The binder covers one face of an HTH arsR-type domain-containing protein from Thioclava pacifica: a helix near the C-terminus, the loop leading into it, and the end of an earlier helix with its adjoining loop. The binder is a 120-residue nanobody, numbered sequentially along its chain. All structures and binding outcomes here are computed, and none is measured.

Target sequence: MRILEAQEPKWRRMLLSVLSALAEPTRLEAMRLLRDGNEHCVCELMERIGATQSRMSRHMRVLKDAGLVIDRRDRQWVRYRLNPTMPAEIALVLEAIVRVGSANDRSAA

Starting nanobody: QVQLQESGGGLVQPGGSLRLSCAASGSISSINPMGWYRQTPGNQRELVATILSGGITDYADSLKGRFTISRENAENTVYLQMNSLKPEDTAIYYCKYTDYSRGSPVKYYWGQGTQVTVSS

Computed backbone of the complex, before any changes:
């Protein structure tokens, strides 16, 4: 008798992909910089985070593949912003994540 | 849909205070964030402060604790208390509501803006 393997629900695969993408300091900081909802060129992200172009591009691809950011090619540069079609529950979790430590760190020395 | 009505802008002397209000109406969910952005001519809208239900806040790093955002969930109203105002704070201040509707693209709703002028 063959036991049918349970299929992993799509929501679990998506959630784990998102959590894995956020479990890295450079990618977390990139998401904090993008929280204003504006487009930011990869060059700006490189400067503010202190990463090389090749490392930044790899990190941004991980975020894009997880559905957290979208890109737009602007001739010589790539620009990134938050993915506007992100599932609502994931977007709300991200809203909380980018706020971790914000007020407390500023008020506590 | 969603409508945002801002109030409380005006002319103030340096060191003064203003309290901005934004009332949201329409299909509002208290779980969705509300906040304030500001804009000077020739520049992108700059984050000022945002707030989630339950009082979880986020502030632009540059504000150094001079501004406080708060929200009255029952009234779907957010406030921005601005203290120790400087000429650099002169801008149009916009209220934003972000709608994270399930299965839909994110929708951003903006107020028409309220002018804050800090004149020396």
């Amino acid at each position: 008798m063959r036991i049918l393997e349970a299929q992993e629900p799509k929501w679990r695969r998506m959630l784990l992909s998102v959590l894995s993408a956020l479990a890295e300091p450079t990618r977390l900081e990139a998401m904090r910089l993008l929280r204003d909802g504006n487009e930011h060129c990869v060059c700006e992200l490189m400067e503010r985070i202190g990463a090389t172009q090749s490392r930044m591009s790899r990190h941004m691809r991980v975020l894009k593949d997880a559905g957290l950011v979208i890109d737009r090619r602007d001739r010589q540069w790539v620009r990134y912003r938050l993915n506007p079609t992100m599932p609502a529950e994931i977007a709300l979790v991200l809203e909380a994540i980018v706020r971790v430590g914000s007020a407390n760190d500023r008020s506590a020395a | 849909q969603v409508q945002l009505q801002e109030s409380g802008g005006g002319l103030v002397q340096p060191g003064g205070s203003l309290r901005l209000s934004c009332a949201a109406s329409g299909s509002i969910s208290s779980i969705n964030p509300m906040g304030w952005y500001r804009q000077t001519p020739g520049n992108q809208r700059e984050l000022v402060a945002t707030i989630l239900s339950g009082g979880i806040t986020d502030y632009a790093d540059s504000l150094k604790g001079r501004f406080t955002i708060s929200r009255e969930n029952a009234e779907n109203t957010v406030y921005l208390q601005m203290n120790s105002l400087k000429p650099e704070d002169t801008a149009i201040y916009y209220c934003k509501y972000t709608d994270y509707s399930r299965g839909s693209p994110v929708k951003y709703y903006w107020g028409q803006g309220t002018q804050v002028t800090v004149s020396s």

At the start, CDR3 lies along the target from Pro84 to Glu95, and CDR1 reaches target Leu92. CDR2 meets target Arg35, Glu95 and Arg99, while the framework contacts target Arg35, Asp36 and Asn38. All changes are in the binder.

## Variant 1: I31T/Y59V

Ile31 in CDR1 rests against target Leu92, and Tyr59 in CDR2 grazes target Arg35. Predicted binding, given I31T/Y59V, drops sharply. No reliable pose emerges. Both side chains shrink, which may cost packing, but their effects cannot be separated.

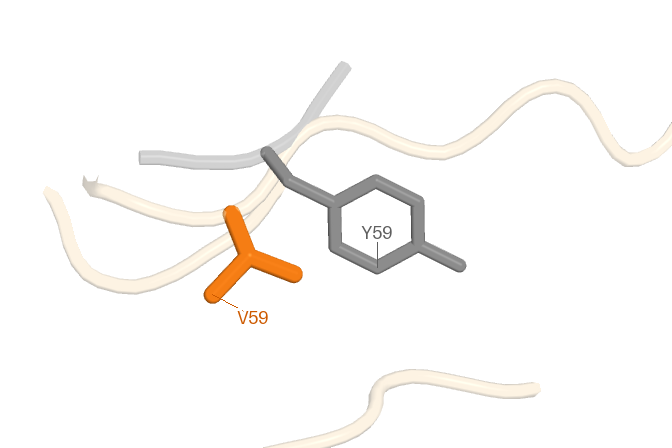
Y59V, with no target residue near enough to draw; close-ups show old side chains in gray, new ones in orange and target residues in blue. These views use one predicted model apiece and draw its polar contacts as dashes; the text follows the consensus of the predictions, so the two can differ.

## Variant 2: N32R/L52A

Asn32 in CDR1 brushes target Leu92, while Leu52 in CDR2 lies against target Glu95 and Arg99. Computed for N32R/L52A: much weaker binding. The binder cannot be placed with confidence. Alanine may leave a gap over the helix, or the arginine may fit poorly.

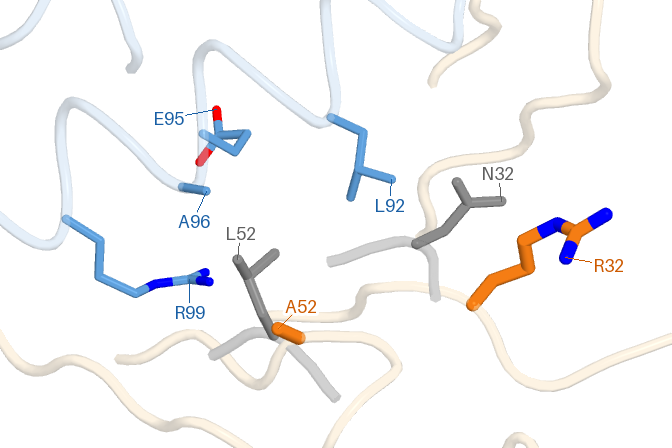
L52A and N32R with target Leu92, Glu95, Ala96 and Arg99.

## Variant 3: P105L

The P105L variant replaces a CDR3 proline that sits on target Thr85. Predicted verdict: an impaired binder. Its pose is uncertain, and the contacts do not explain the loss.

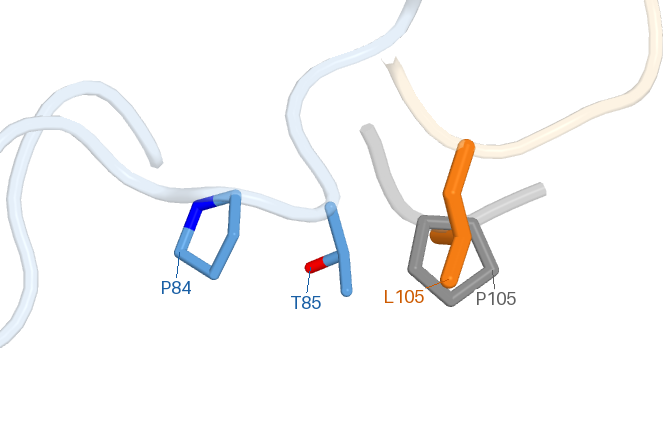
P105L with target Pro84 and Thr85.

## Variant 4: Y59R

Binder Tyr59 makes only glancing contact with target Arg35. Calculations indicate that Y59R disfavors complex formation. There is no dependable pose to inspect, but a positive charge plausibly suits this arginine-bearing surface poorly.

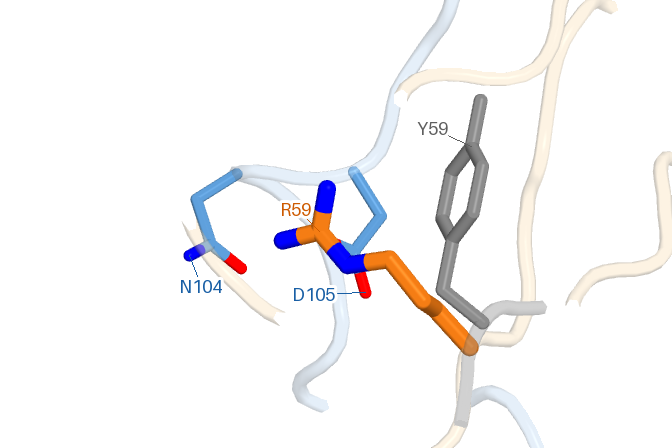
Y59R with target Asn104 and Asp105.

## Variant 5: P33K/R102P/P105G

Pro33 in CDR1 skims target Leu92 and Glu95. In CDR3, Arg102 forms a salt bridge with target Glu89, and Pro105 rests on target Thr85. Modelled binding, given P33K/R102P/P105G, rises, and this variant replaces the start as the running best.

Lys33 packs against target Glu95 and forms a salt bridge with it. Pro102 gives up the bridge to target Glu89, which now takes a hydrogen bond from the binder's Gly103 backbone. Gly105 lightly touches target Thr85 through Ala88. The new charge pair and a reshaped CDR3 may both help, though no change is isolated.

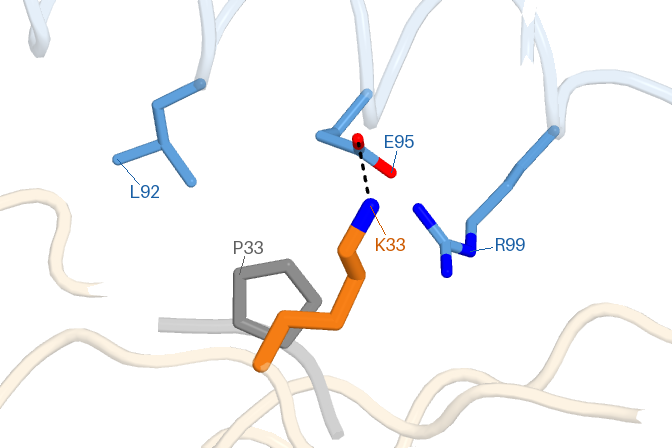
P33K with target Leu92, Glu95 and Arg99.

## Variant 6: K33N/T50W/P102H

Lys33 pairs with target Glu95, Thr50 in CDR2 hydrogen-bonds to target Arg99, and Pro102 grazes target Glu89. Computed for K33N/T50W/P102H: far weaker binding. No trustworthy pose results. Asparagine cannot keep the salt bridge, and tryptophan may crowd the target arginine; either could contribute.

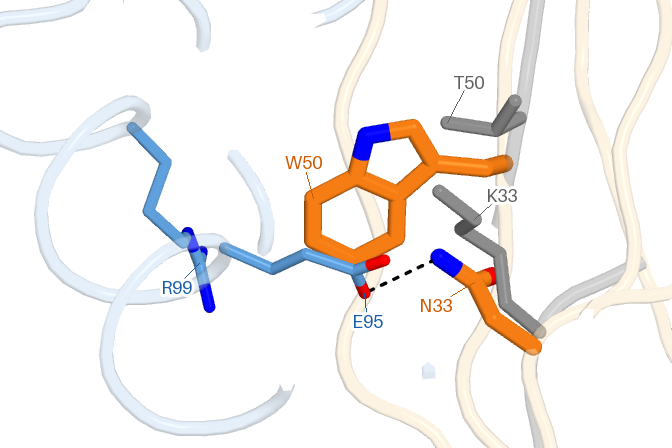
K33N and T50W with target Glu95 and Arg99.

## Variant 7: G105L

The G105L variant adds a side chain where binder Gly105 skims target Thr85, Met86, Pro87 and Ala88. Predicted verdict: an improved binder, and the new running best.

Leu105 settles against target Thr85 and Pro87, probably burying more nonpolar surface. The same residue fares worse in variant 3, where it displaces proline and the binder lacks Lys33 and Pro102. Its value thus seems to depend on its surroundings and on what it replaces.

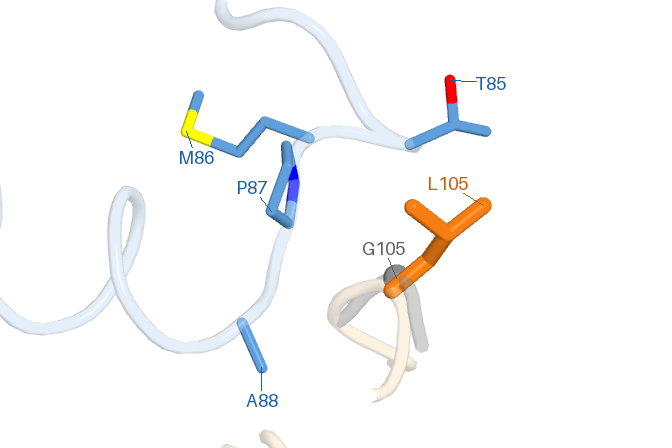
G105L with target Thr85, Met86, Pro87 and Ala88.

## Variant 8: Y59D

In the running best, Tyr59 just reaches target Arg35. Calculations indicate that Y59D is roughly neutral toward complex formation, and it is not kept. Asp59 brushes target Arg35 and Arg106 without forming a salt bridge. An acid appears to be tolerated near these arginines, but perhaps sits too far out to help.

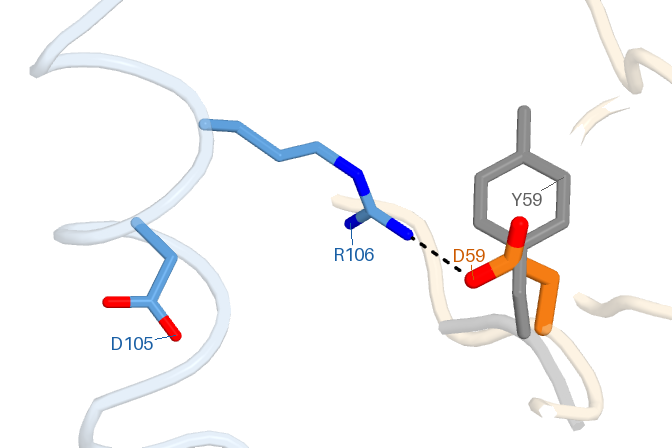
Y59D with target Asp105 and Arg106.

## Variant 9: K33Y/D58E/V106Q

Lys33 bridges to target Glu95, close to the like charge of target Arg99. Asp58 in CDR2 pairs with target Arg35 and also contacts Arg99. Val106 in CDR3 lies against target Met86 and Ala91, with a backbone hydrogen bond to the former. Predicted binding, given K33Y/D58E/V106Q, falls steeply. The pose is unresolved. A lost charge, a longer acid and a polar group at a nonpolar contact are all possible causes.

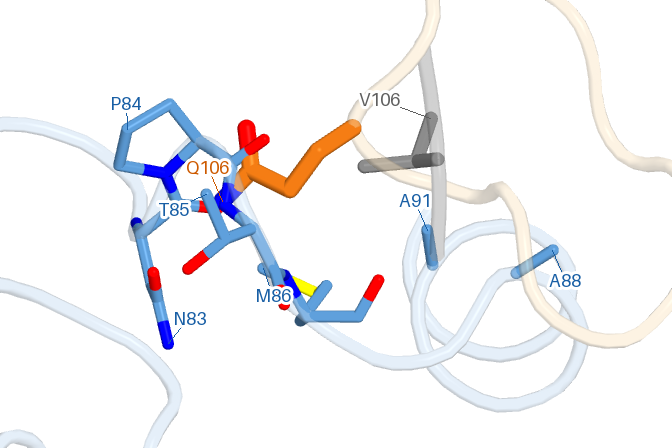
V106Q laid onto the earlier design's pose, with target residues including Pro84, Met86 and Ala91.

## Variant 10: I56N/S104T

Ile56 in CDR2 hydrogen-bonds through its backbone to target Arg99, and Ser104 in CDR3 bonds backbone to backbone with target Ala88. Computed for I56N/S104T: tighter binding. Both changes enter the running best.

The two backbone bonds persist, and the Asn56 side chain adds a hydrogen bond to target Arg99, while binder Thr57 loses its backbone bond to that residue. An amide oxygen suits arginine and may explain the gain, although the branched Thr104 could also steady CDR3.

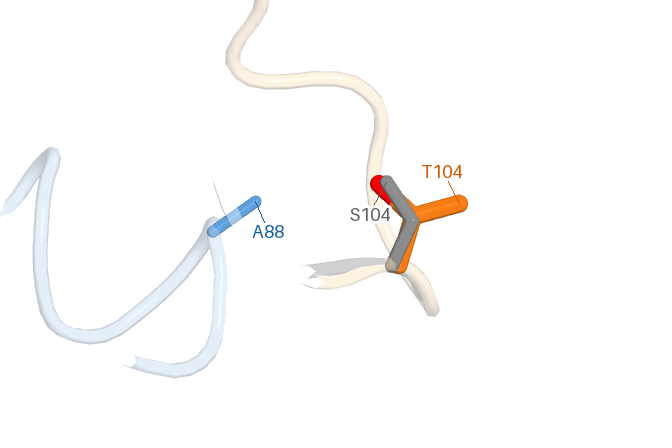
S104T with target Ala88.

## Variant 11: K33V/Y100L/Y108F

Lys33 holds its salt bridge to target Glu95. In CDR3, Tyr100 hydrogen-bonds to that same glutamate and covers target Ala91 and Leu92, while Tyr108 leans on target Pro84. Predicted verdict for K33V/Y100L/Y108F: an impaired binder.

All three replacements keep their packing partners, but both polar links to target Glu95 vanish, as do hydrogen bonds from binder Tyr37 and Asn56. A new salt bridge between binder Asp61 and target Arg32 apparently does not compensate.

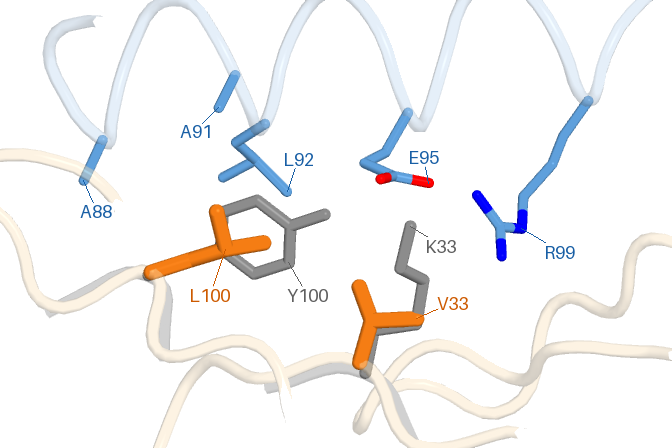
Y100L and K33V with target residues including Ala91, Leu92 and Glu95.

## Variant 12: D58Q/Y108L

Asp58 contacts target Arg35 and Arg99, forming a salt bridge with the first, and Tyr108 rests on target Pro84. Calculations indicate that D58Q/Y108L strongly disfavors complex formation.

Leu108 still reaches the proline, but Gln58 retains only target Arg99, and binder Tyr59 loses a backbone hydrogen bond to target Arg35. Removing the negative charge is the likelier cause, though it is not tested alone.

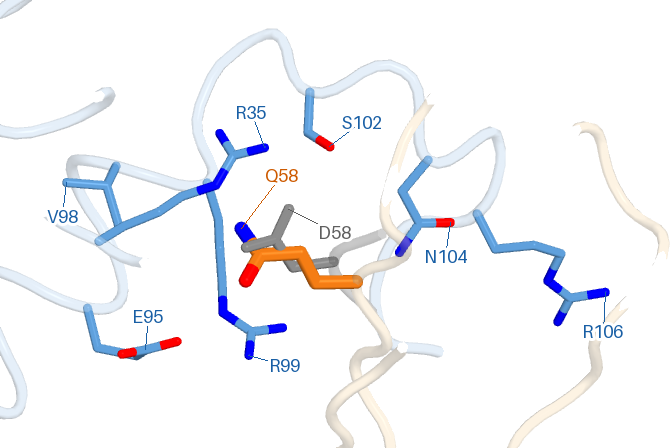
D58Q with target residues including Arg35, Arg99 and Arg106.

## Variant 13: Y100D

Tyr100 lays its ring over target Ala91 and Leu92 and hydrogen-bonds to target Glu95. Expected binding, given Y100D, drops sharply. No credible pose is found, but this single change ties the loss to position 100. Aspartate probably uncovers the nonpolar patch and repels the target glutamate.

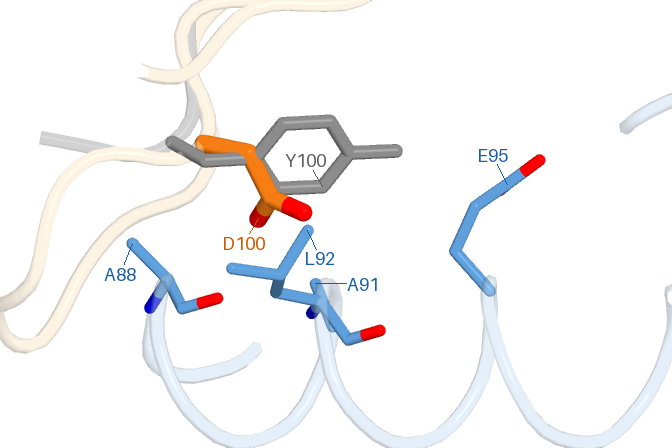
Y100D laid onto the earlier design's pose, with target Ala88, Ala91, Leu92 and Glu95.

## Variant 14: P102V/L105Y/V106I

Pro102 grazes target Glu89, Leu105 covers target Thr85 and Pro87, and Val106 nestles among target Thr85, Met86 and Ala91. Computed for P102V/L105Y/V106I: much weaker binding.

Val102 now presses on target Glu89, Tyr105 adds target Met86, and Ile106 meets target Pro84, Ala88 and Ala91. Binder Asn56 loses its side-chain bond to target Arg99 as binder Thr57 regains a backbone bond there. These contacts do not readily explain so large a loss.

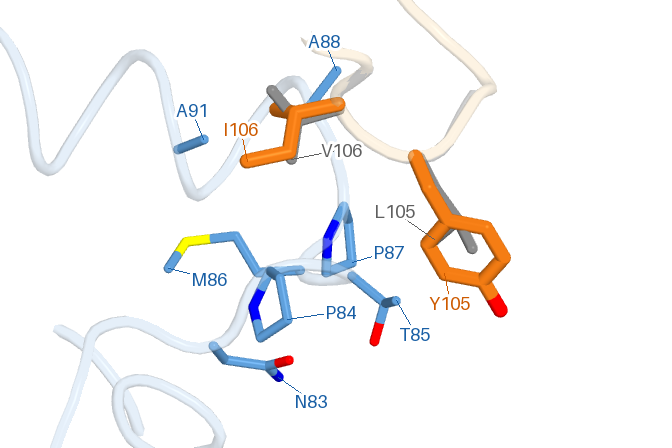
V106I and L105Y with target Asn83 through Ala88, and Ala91.

## Variant 15: N56G/D99Q/G103T

Asn56 bonds to target Arg99 through backbone and side chain. In CDR3, Asp99 brushes target Ala88, and the Gly103 backbone bonds to target Glu89. Predicted verdict for N56G/D99Q/G103T: a severely impaired binder.

Gly56 and Thr103 keep the backbone bonds, but the amide bond to the arginine is gone and binder Gln99 finds no stable partner. The pose moves, and framework Tyr37 loses its hydrogen bond to target Asp36. Altered loop shapes may be responsible.

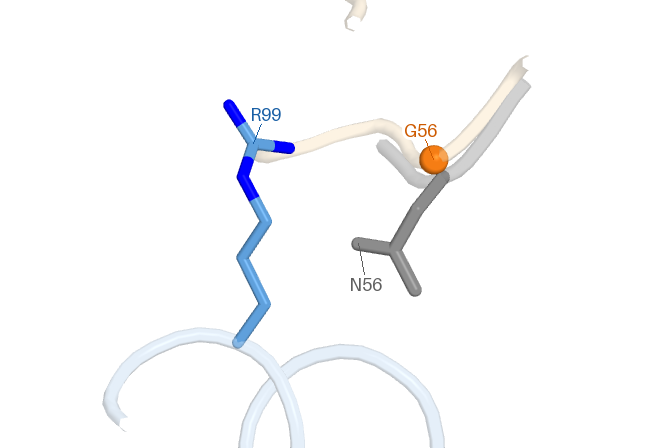
N56G with target Arg99.

## Variant 16: L52F/Y59L/V106Y

Leu52 lies against target Glu95 and Arg99. Tyr59 now rests on target Arg106 and bonds through its backbone to target Arg35, while Val106 contacts target Thr85, Met86 and Ala91. Calculations indicate that L52F/Y59L/V106Y strongly disfavors complex formation.

Phe52 trades target Arg99 for Leu92, Tyr106 trades target Thr85 for Pro84, and Leu59 makes no lasting contact. Framework Tyr37 and Leu47 both release target Asp36, suggesting that the added rings may disturb how the binder sits.

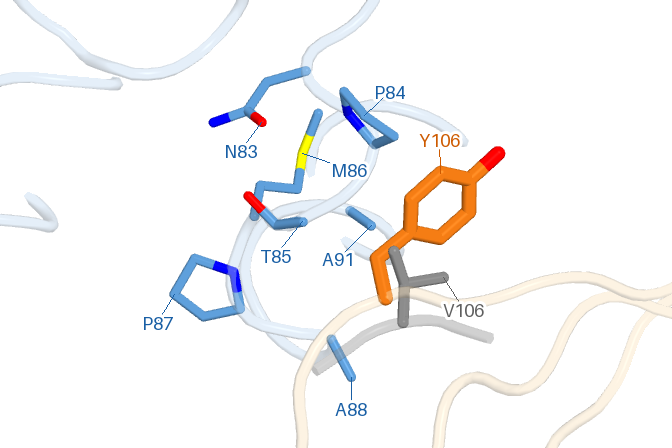
V106Y with target residues including Pro84, Met86 and Ala91.

## Variant 17: T50R/N56E

Binder Thr50 and Asn56 both hydrogen-bond to target Arg99. Modelled binding, given T50R/N56E, falls steeply. Those bonds disappear in a displaced pose, with Glu56 merely lying against target Arg99 and Arg50 approaching target Arg35. Repulsion between like charges probably compounds the lost hydrogen bonds.

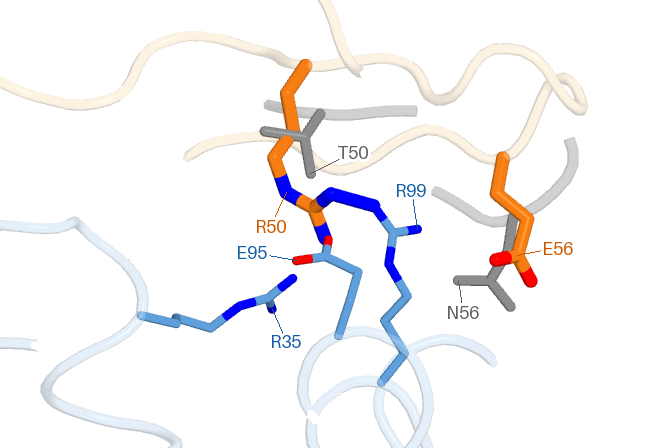
T50R and N56E with target Arg35, Glu95 and Arg99.

## Variant 18: L52I/N56I/T104S

Leu52 spans target Glu95 and Arg99, Asn56 hydrogen-bonds to that arginine, and Thr104 pairs backbones with target Ala88. Computed for L52I/N56I/T104S: weaker binding.

Ile52 loses target Glu95, Ile56 swaps the side-chain hydrogen bond for packing, and Ser104 keeps the backbone bond. Undoing the changes of variant 10 may account for the decline, leaving the share of L52I unclear.

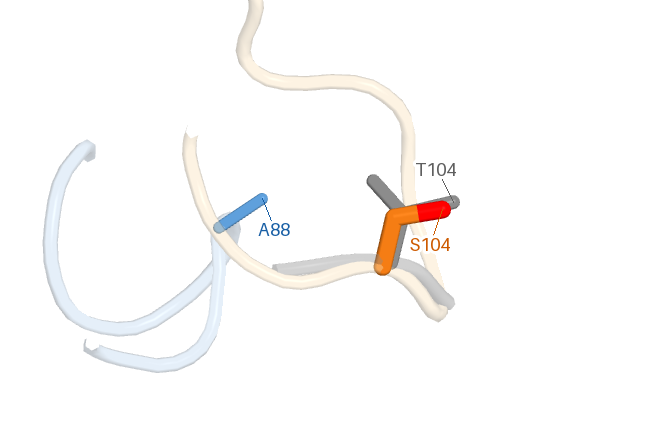
T104S with target Ala88.

## The overall best

Variant 10 is the overall best, carrying P33K/I56N/R102P/S104T/P105L relative to the start. It is predicted to bind far better than the starting nanobody, with a confidently modelled interface.

Final sequence: QVQLQESGGGLVQPGGSLRLSCAASGSISSINKMGWYRQTPGNQRELVATILSGGNTDYADSLKGRFTISRENAENTVYLQMNSLKPEDTAIYYCKYTDYSPGTLVKYYWGQGTQVTVSS

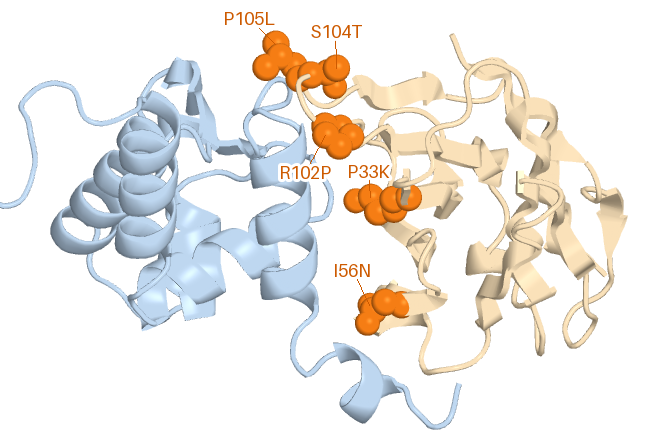
The final complex, with the target in pale blue, the binder in pale orange and side chains that differ from the start as orange spheres.

## What this target wants

Along the target helix, the predictions favor nonpolar cover combined with polar partners. Binder Tyr100 covers target Ala91 and Leu92 and joins binder Lys33 in holding target Glu95, with binder Ile31 and Leu52 packing nearby. Target Arg35 and Arg99 appear to prefer compact, oxygen-bearing side chains: an acid at binder position 58 and neutral hydrogen-bonding groups at 50 and 56.

From target Pro84 to Glu89, the predictions favor backbone hydrogen bonds from binder Gly103, Thr104 and Val106, with moderately sized aliphatic side chains at 105 and 106. Leu105 helps in a binder that already has Lys33 and Pro102.

Single changes argue against aspartate at binder position 100 and arginine at 59. Combined changes argue, less specifically, against removing the charges at 33 and 58, placing bulky or positive residues at 50, replacing Leu52, and adding aromatic rings at 105 or 106.